A binder for translation initiation factor 1A from Methanocorpusculum labreanum faces a mixed chemical problem. The site is a stretch of strands and loops where leucines lie among charged and polar side chains, and whatever covers the greasy groups also takes water from their neighbours. All structures and binding outcomes described here are computed, not measured.

The target sequence is: MGRIENDNQDVSDDGSIIRVKLPNKRIREQFAQAELMLGSNHIRVRCSDGVTRLGRIKGKIKKRVWIREGDILIVVPWDFQDDKCDIIYRYTTPQVDWLRAHKYL

The starting binder, a 64-residue miniprotein that meets the site with two helices, is: DEAARRARLRRLTLRYFDRIMDYLDREAELGNPARVSQDIREFFRIQDRGDEAAFEAFLRRILN

Here is the predicted structure of the unmutated complex.
């Protein structure tokens, strides 16, 4: 049985299921890392496609989450401005550990 | 010295940051993607190099 592509999840090595959100490429989501905190709502991010973008923190994440340099994020590049993106998710440290262990990072 | 130069640039950047971001967001929404790309990349280059004179010229151009 092959990998379930829609699920965006893998079973861990110990047999437990860890549900870590993955970027949905169909809606242009990708991984990124916060490089430089430039101000309150905008962050310079290095995206997994190799492009450094000016990220804008969106909506509810803005009010509930403090992003620090080095944090792993999900971003969405703007449709007609590839050098900008929206930051839509910040991973916790355990989630990043899981992503690295499963070779997503 | 270099540390003092970068500190001055950082303070200047913080002073104008929200206006720069408002400009870039508005221009991107108005549909001039090549100009916005150039402005973002120039902003990143200025910050990477610590070039205060280039930053002042940048500000005059985009906030005029």
């Amino acid at each position: 049985m092959g990998r379930i592509e829609n699920d965006n999840q893998d079973v861990s090595d110990d047999g437990s299921i860890i549900r870590v959100k993955l970027p949905n490429k169909r809606i242009r989501e990708q991984f990124a890392q916060a490089e430089l905190m430039l101000g309150s709502n905008h962050i310079r991010v290095r995206c997994s496609d190799g492009v450094t973008r000016l990220g804008r923190i969106k909506g509810k994440i803005k009010k509930r989450v403090w992003i620090r340099e080095g944090d792993i994020l999900i971003v969405v590049p703007w449709d007609f401005q590839d050098d900008k993106c929206d930051i839509i998710y910040r991973y916790t440290t355990p989630q990043v550990d899981w992503l690295r262990a499963h070779k997503y990072l | 010295d270099e540390a003092a130069r970068r500190a001055r640039l950082r303070r200047l950047t913080l002073r104008y940051f929200d206006r720069i971001m408002d400009y870039l967001d508005r221009e991107a929404e108005l549909g001039n993607p090549a100009r916005v790309s150039q402005d973002i990349r120039e902003f990143f280059r200025i910050q990477d190099r610590g070039d205060e004179a280039a930053f002042e010229a940048f500000l005059r151009r985009i906030l005029n």

The first trial changes binder aspartates 18 and 25 to glutamine, and the predicted result is a large loss of binding. Binder Asp18 only grazes target Ser40, but Asp25 hydrogen-bonds to target His42 and forms salt bridges with Arg56 and Lys84. The variant has no reliable pose, though removing an acid from this basic patch is a plausible cause. The starting binder remains the working design.

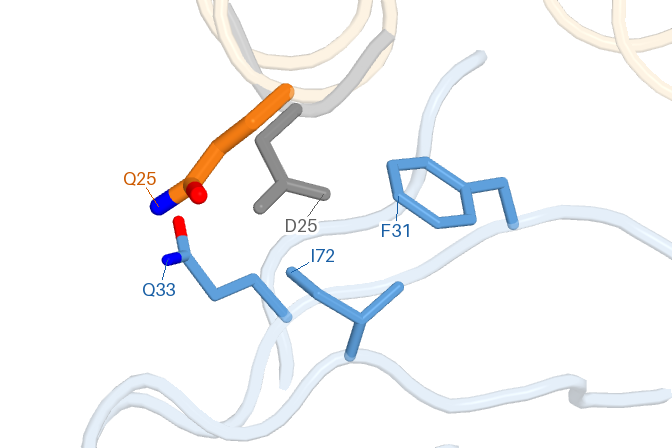
Aspartate 25 to glutamine, with the old binder overlaid on the new pose: old side chain gray, new one orange, and target Phe31, Gln33 and Ile72 blue. The close-ups each come from a single predicted structure, whose polar contacts are dashed; the description keeps to bonds found in a majority of the models.

Next come phenylalanine 17 to alanine and aspartate 25 to glutamate. The computed verdict is a gain. Binder Phe17 covers target Leu38, Gly39 and His42, whereas alanine meets only Leu38, and the new glutamate merely brushes target His42 and Arg56. Elsewhere, binder Arg10 gains target Leu36 and Glu69, and binder Met21 reaches target Leu38, suggesting that less bulk lets the first helix settle differently. Both changes are kept.

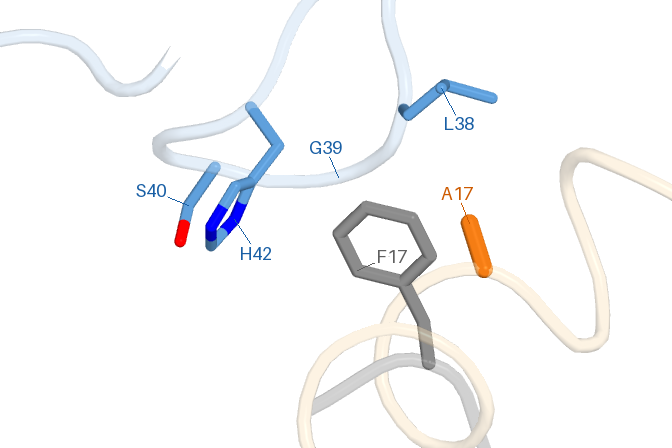
Phenylalanine 17 to alanine, beside target Leu38, Gly39, Ser40 and His42.

With threonine 13 to valine, arginine 41 to glutamine and glutamine 47 to isoleucine, predicted binding stays about level. Binder position 47 trades a hydrogen bond to target Arg44 for packing against Leu36, while position 41 loses its salt bridge to target Asp83. Gains and losses may cancel, and the working design stands.

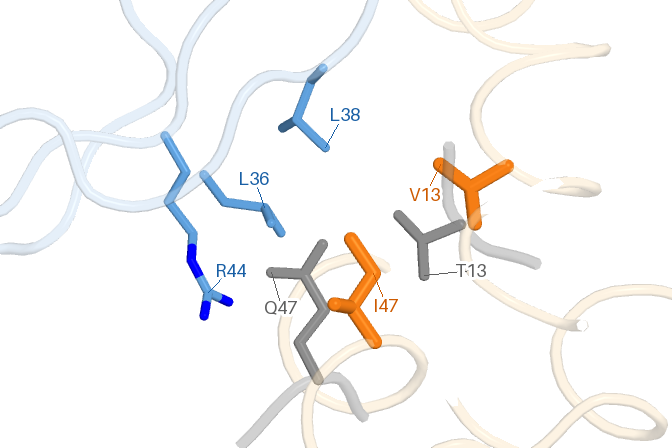
Glutamine 47 to isoleucine and threonine 13 to valine, with target Leu36, Leu38 and Arg44.

Methionine 21 to leucine with isoleucine 40 to valine reads as a large loss in predicted affinity. Both replacements still touch target Leu54, but binder position 21 gives up target Leu38 and position 40 gives up target Lys84. Reach, as well as hydrophobicity, appears to matter here. Neither change is kept.

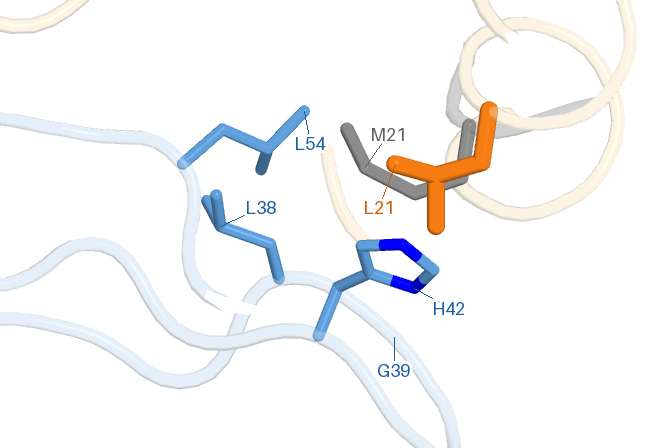
Methionine 21 to leucine, with target Leu38, Gly39, His42 and Leu54.

If threonine 13 to valine and glutamine 47 to isoleucine are made alone, binding is expected to be better. Binder Ile47 again rests on target Leu36, a natural hydrophobic match, while binder Val13 skims target Leu38. Both join the working design. This variant differs from the third trial's only in retaining binder Arg41, which points to the value of its salt bridge with target Asp83.

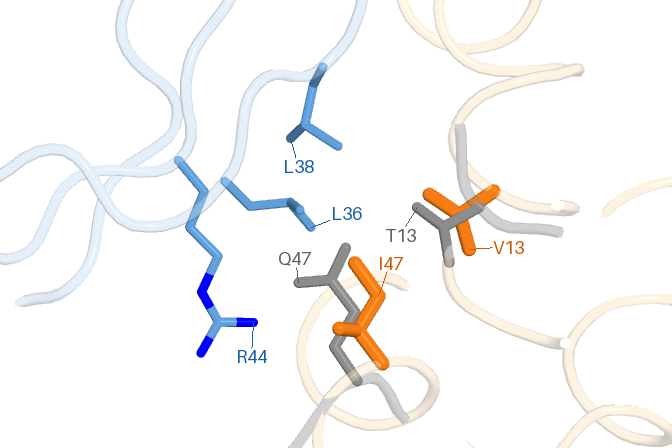
Glutamine 47 to isoleucine and threonine 13 to valine, near target Leu36, Leu38 and Arg44.

The variant with alanine 17 to valine and proline 33 to methionine is severely impaired in modelled binding. In the working design, Ala17 touches target Leu38 and the backbone of Pro33 hydrogen-bonds to target Gln81. A branched valine might crowd the first helix, but no trustworthy pose is available to show it. Both changes are dropped.

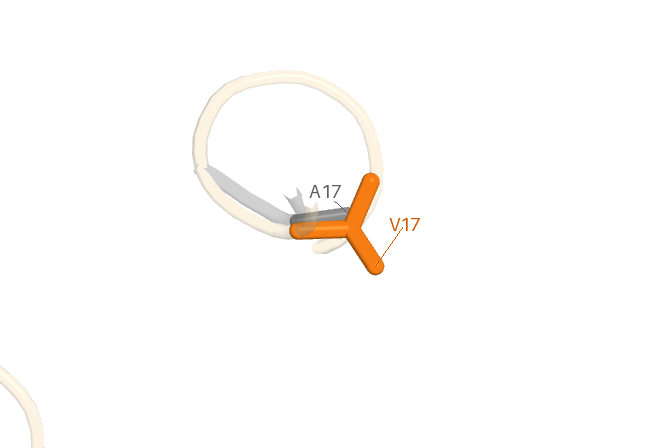
Alanine 17 to valine, with the old binder overlaid on the new pose and no target residue near enough to draw.

Were the binder to take on arginine 10 to methionine and phenylalanine 44 to glutamine, the predicted result would be a large loss. Binder Arg10 pairs with target Glu69, and binder Phe44 lies across target Arg44, Thr52, Arg53 and Leu54. The variant lacks both the charge and the ring and cannot be placed with confidence, so the working design stays.

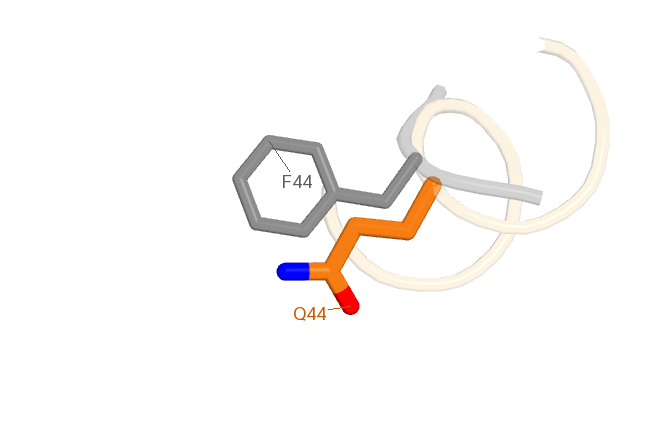
Phenylalanine 44 to glutamine, with the old binder overlaid on the new pose and no target residue within drawing range.

For arginine 10 to glutamine and proline 33 to tyrosine, the computed verdict is neutral. Binder Gln10 keeps target Leu36 but loses the Glu69 salt bridge, and binder Tyr33 preserves the backbone bond to target Gln81. That bridge seems dispensable, which casts suspicion on the missing ring in the previous trial. Neither change is adopted.

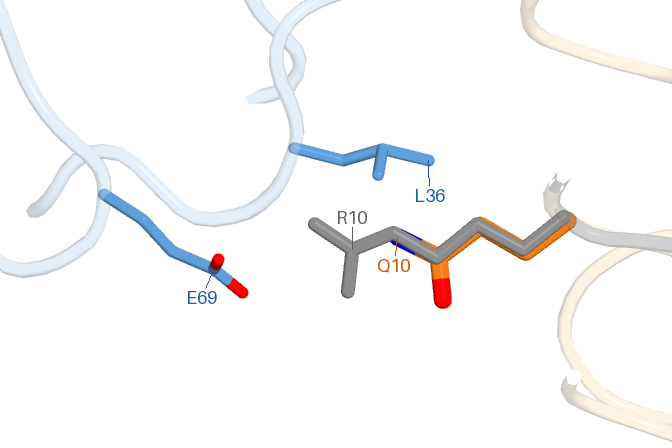
Arginine 10 to glutamine, with target Leu36 and Glu69.

With leucine 14 to alanine, aspartate 22 to glycine and proline 33 to tyrosine, predicted binding goes up. Binder Tyr33 now leans against target Phe80 while holding the bond to Gln81. Binder position 14 stays marginal and position 22 has no steady contact, yet Ala17 moves from target Leu38 to Gly39, and binder Met21 gains target Ser40. Aromatic packing and a reseated helix may both contribute. All three changes are carried forward.

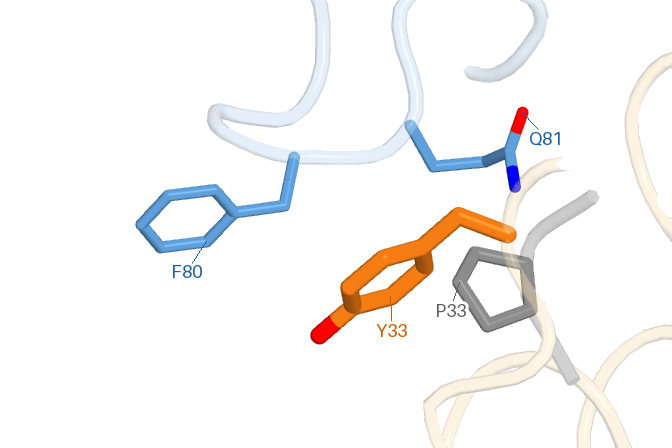
Proline 33 to tyrosine, with target Phe80 and Gln81.

The reading on arginine 10 to glutamine with alanine 17 to glycine is a loss in predicted affinity. Binder Gly17 only skims target Leu38 and Gly39, binder Met21 loses target Leu38 and Ser40, and the salt bridges to target Glu69 and Arg56 disappear. Since Gln10 is tolerated in an earlier variant, glycine, which offers no methyl group and favors helices poorly, is the likelier cause. The working design is retained.

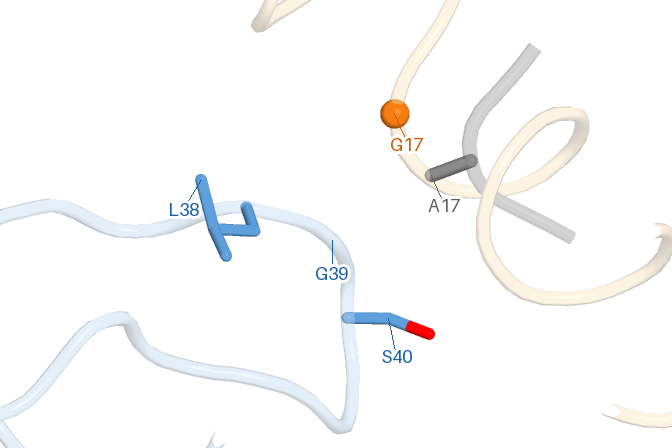
Alanine 17 to glycine, with target Leu38, Gly39 and Ser40.

If valine 13 to tryptophan and alanine 17 to glutamine are made, binding is expected to be much poorer. The tryptophan spreads over target Leu36, Met37 and Leu38, and the glutamine covers Leu38 and Gly39, but binder Arg10 loses its partners. Added bulk may hold the helix in a worse position, although the contacts alone do not explain so large a fall. The pair is discarded.

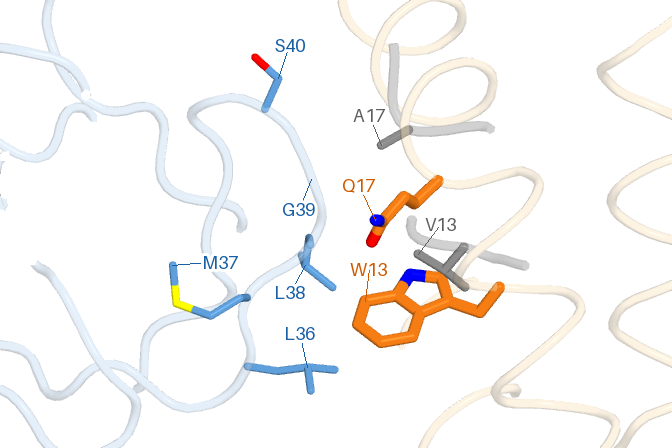
Alanine 17 to glutamine and valine 13 to tryptophan, with target Leu36 through Ser40.

In modelled binding, the variant with arginine 10 to glutamine and glutamate 25 to aspartate is essentially unchanged. Binder Asp25 pairs with target Arg56 and Lys84, where glutamate reaches only Arg56, while the bridge to target Glu69 is lost. Either acid seems to suit the basic patch, though the two changes could offset each other. The working design stands.

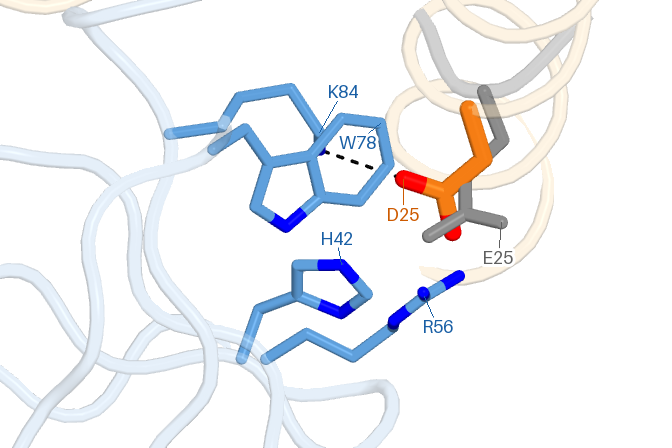
Glutamate 25 to aspartate, with target His42, Arg56, Trp78 and Lys84.

Were binder arginine 10 and phenylalanine 44 both changed to tyrosine, the result would be a large predicted loss. Binder Tyr10 hardly meets target Leu36 and lacks the salt bridge. Binder Tyr44 keeps the ring's contacts and adds hydrogen bonds to the backbone of target Arg53 and Leu54. These may not repay the cost of stripping water from the hydroxyl, but neither change is isolated, and neither is kept.

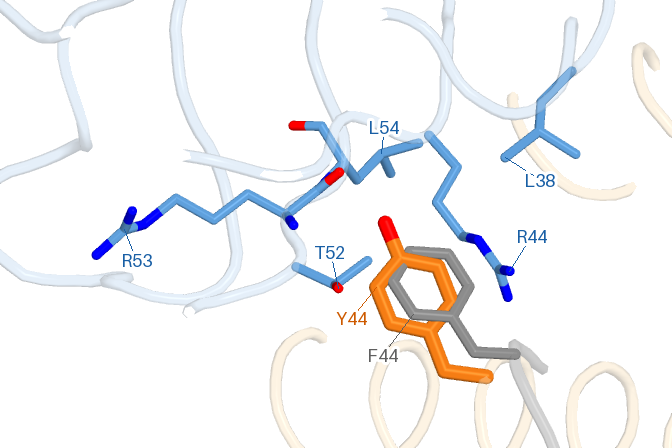
Phenylalanine 44 to tyrosine, with target Leu38, Arg44, Thr52, Arg53 and Leu54.

Another trial combines arginine 10 to glutamine, alanine 17 to glycine and tyrosine 33 to proline. The computed verdict is a loss. Binder Gln10 has no steady partner, Gly17 only brushes target Leu38, and the proline keeps the bond to target Gln81 but forfeits Phe80. Thinner packing on both helices is a reasonable explanation, and the changes are set aside.

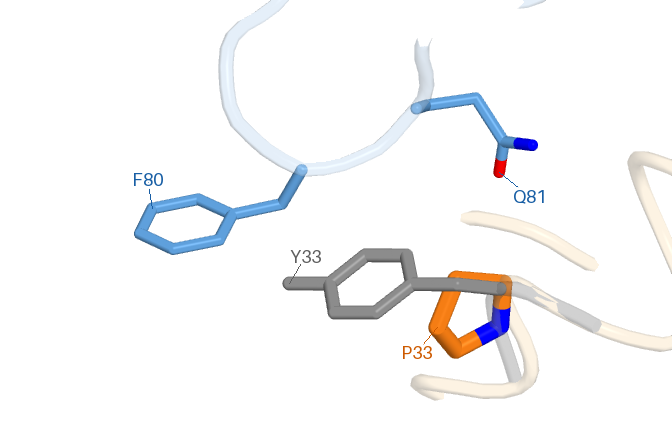
Tyrosine 33 to proline, with target Phe80 and Gln81.

With methionine 21 to histidine, isoleucine 40 to tyrosine and phenylalanine 44 to threonine, predicted binding goes sharply down. The original side chains all converge on target Leu54. Their replacements leave it, and the binder takes a different pose involving target Lys63, Trp66, Ile67 and Arg68. This suggests that the hydrophobic cluster, which the working design retains, fixes where the binder sits.

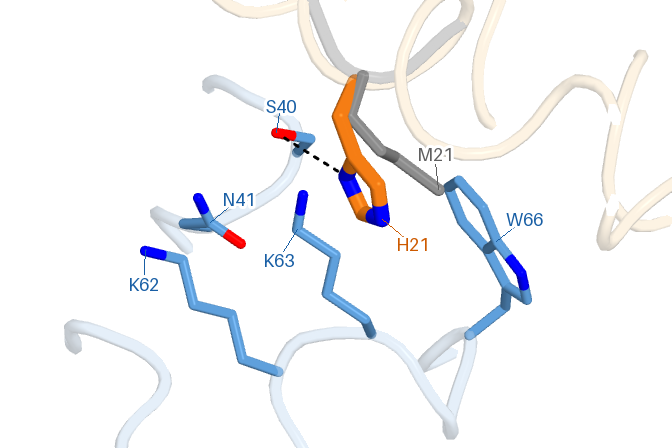
Methionine 21 to histidine, with the old binder overlaid on the new pose, near target Ser40, Asn41, Lys62, Lys63 and Trp66.

Alanine 17 to leucine, valine 36 to tyrosine and serine 37 to arginine together read as a large loss in predicted affinity. Binder Arg37 replaces serine's hydrogen bonds to target Gln81 and Asp83 with a salt bridge to Asp83, and binder Tyr36 adds target Lys84. Binder Leu17 spans target Leu38 to Ser40, while binder Met21 loses those two residues, perhaps because the leucine crowds it out. None of the changes is kept.

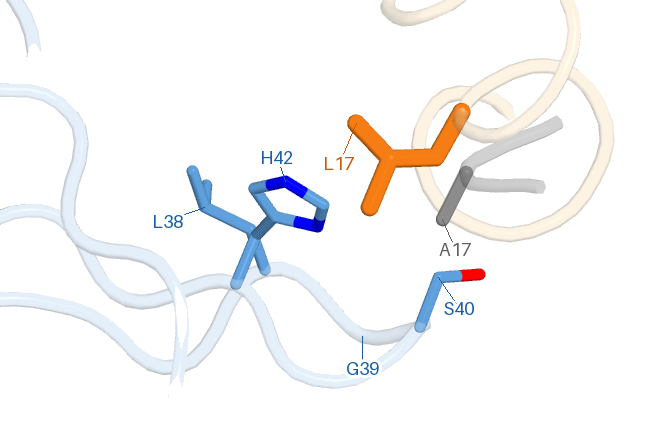
Alanine 17 to leucine, with target Leu38, Gly39, Ser40 and His42.

The best design overall is therefore the working design from the ninth trial, carrying Val13, Ala14, Ala17, Gly22, Glu25, Tyr33 and Ile47. It is predicted to bind far better than the starting binder, through a confidently modelled interface.

Its sequence is: DEAARRARLRRLVARYADRIMGYLEREAELGNYARVSQDIREFFRIIDRGDEAAFEAFLRRILN

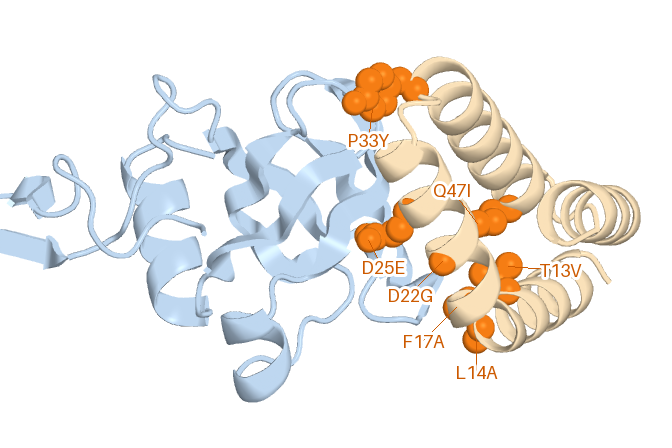
The whole final complex, with the target pale blue, the binder pale orange and side chains that differ from the start as orange spheres.

The predictions favor a hydrophobic core of binder Met21, Ile40 and Phe44 around target Leu54, extended by binder Phe43 and Ile47 on target Leu38 and Leu36 respectively. Around it they favor complementary charges: an acid at binder position 25 facing target Arg56, and arginine at 41 facing target Asp83. Binder Asp48 also pairs with target Arg44, though it is never varied. The preferred design has hydrogen bonds from binder Asp18 to target Ser40 and from binder Ser37 to target Gln81 and Asp83, with an aromatic ring at binder position 33 beside target Phe80. Binder position 10 appears to accept glutamine as well as arginine, and alanine looks the best fit at position 17, opposite target Gly39.

Because the changes come in groups, the warnings are inferences. The predictions disfavor shortening the core side chains or making them polar, removing the charge at binder position 25 or 41, and placing either glycine or a larger side chain at position 17, even when the added bulk brings new contacts.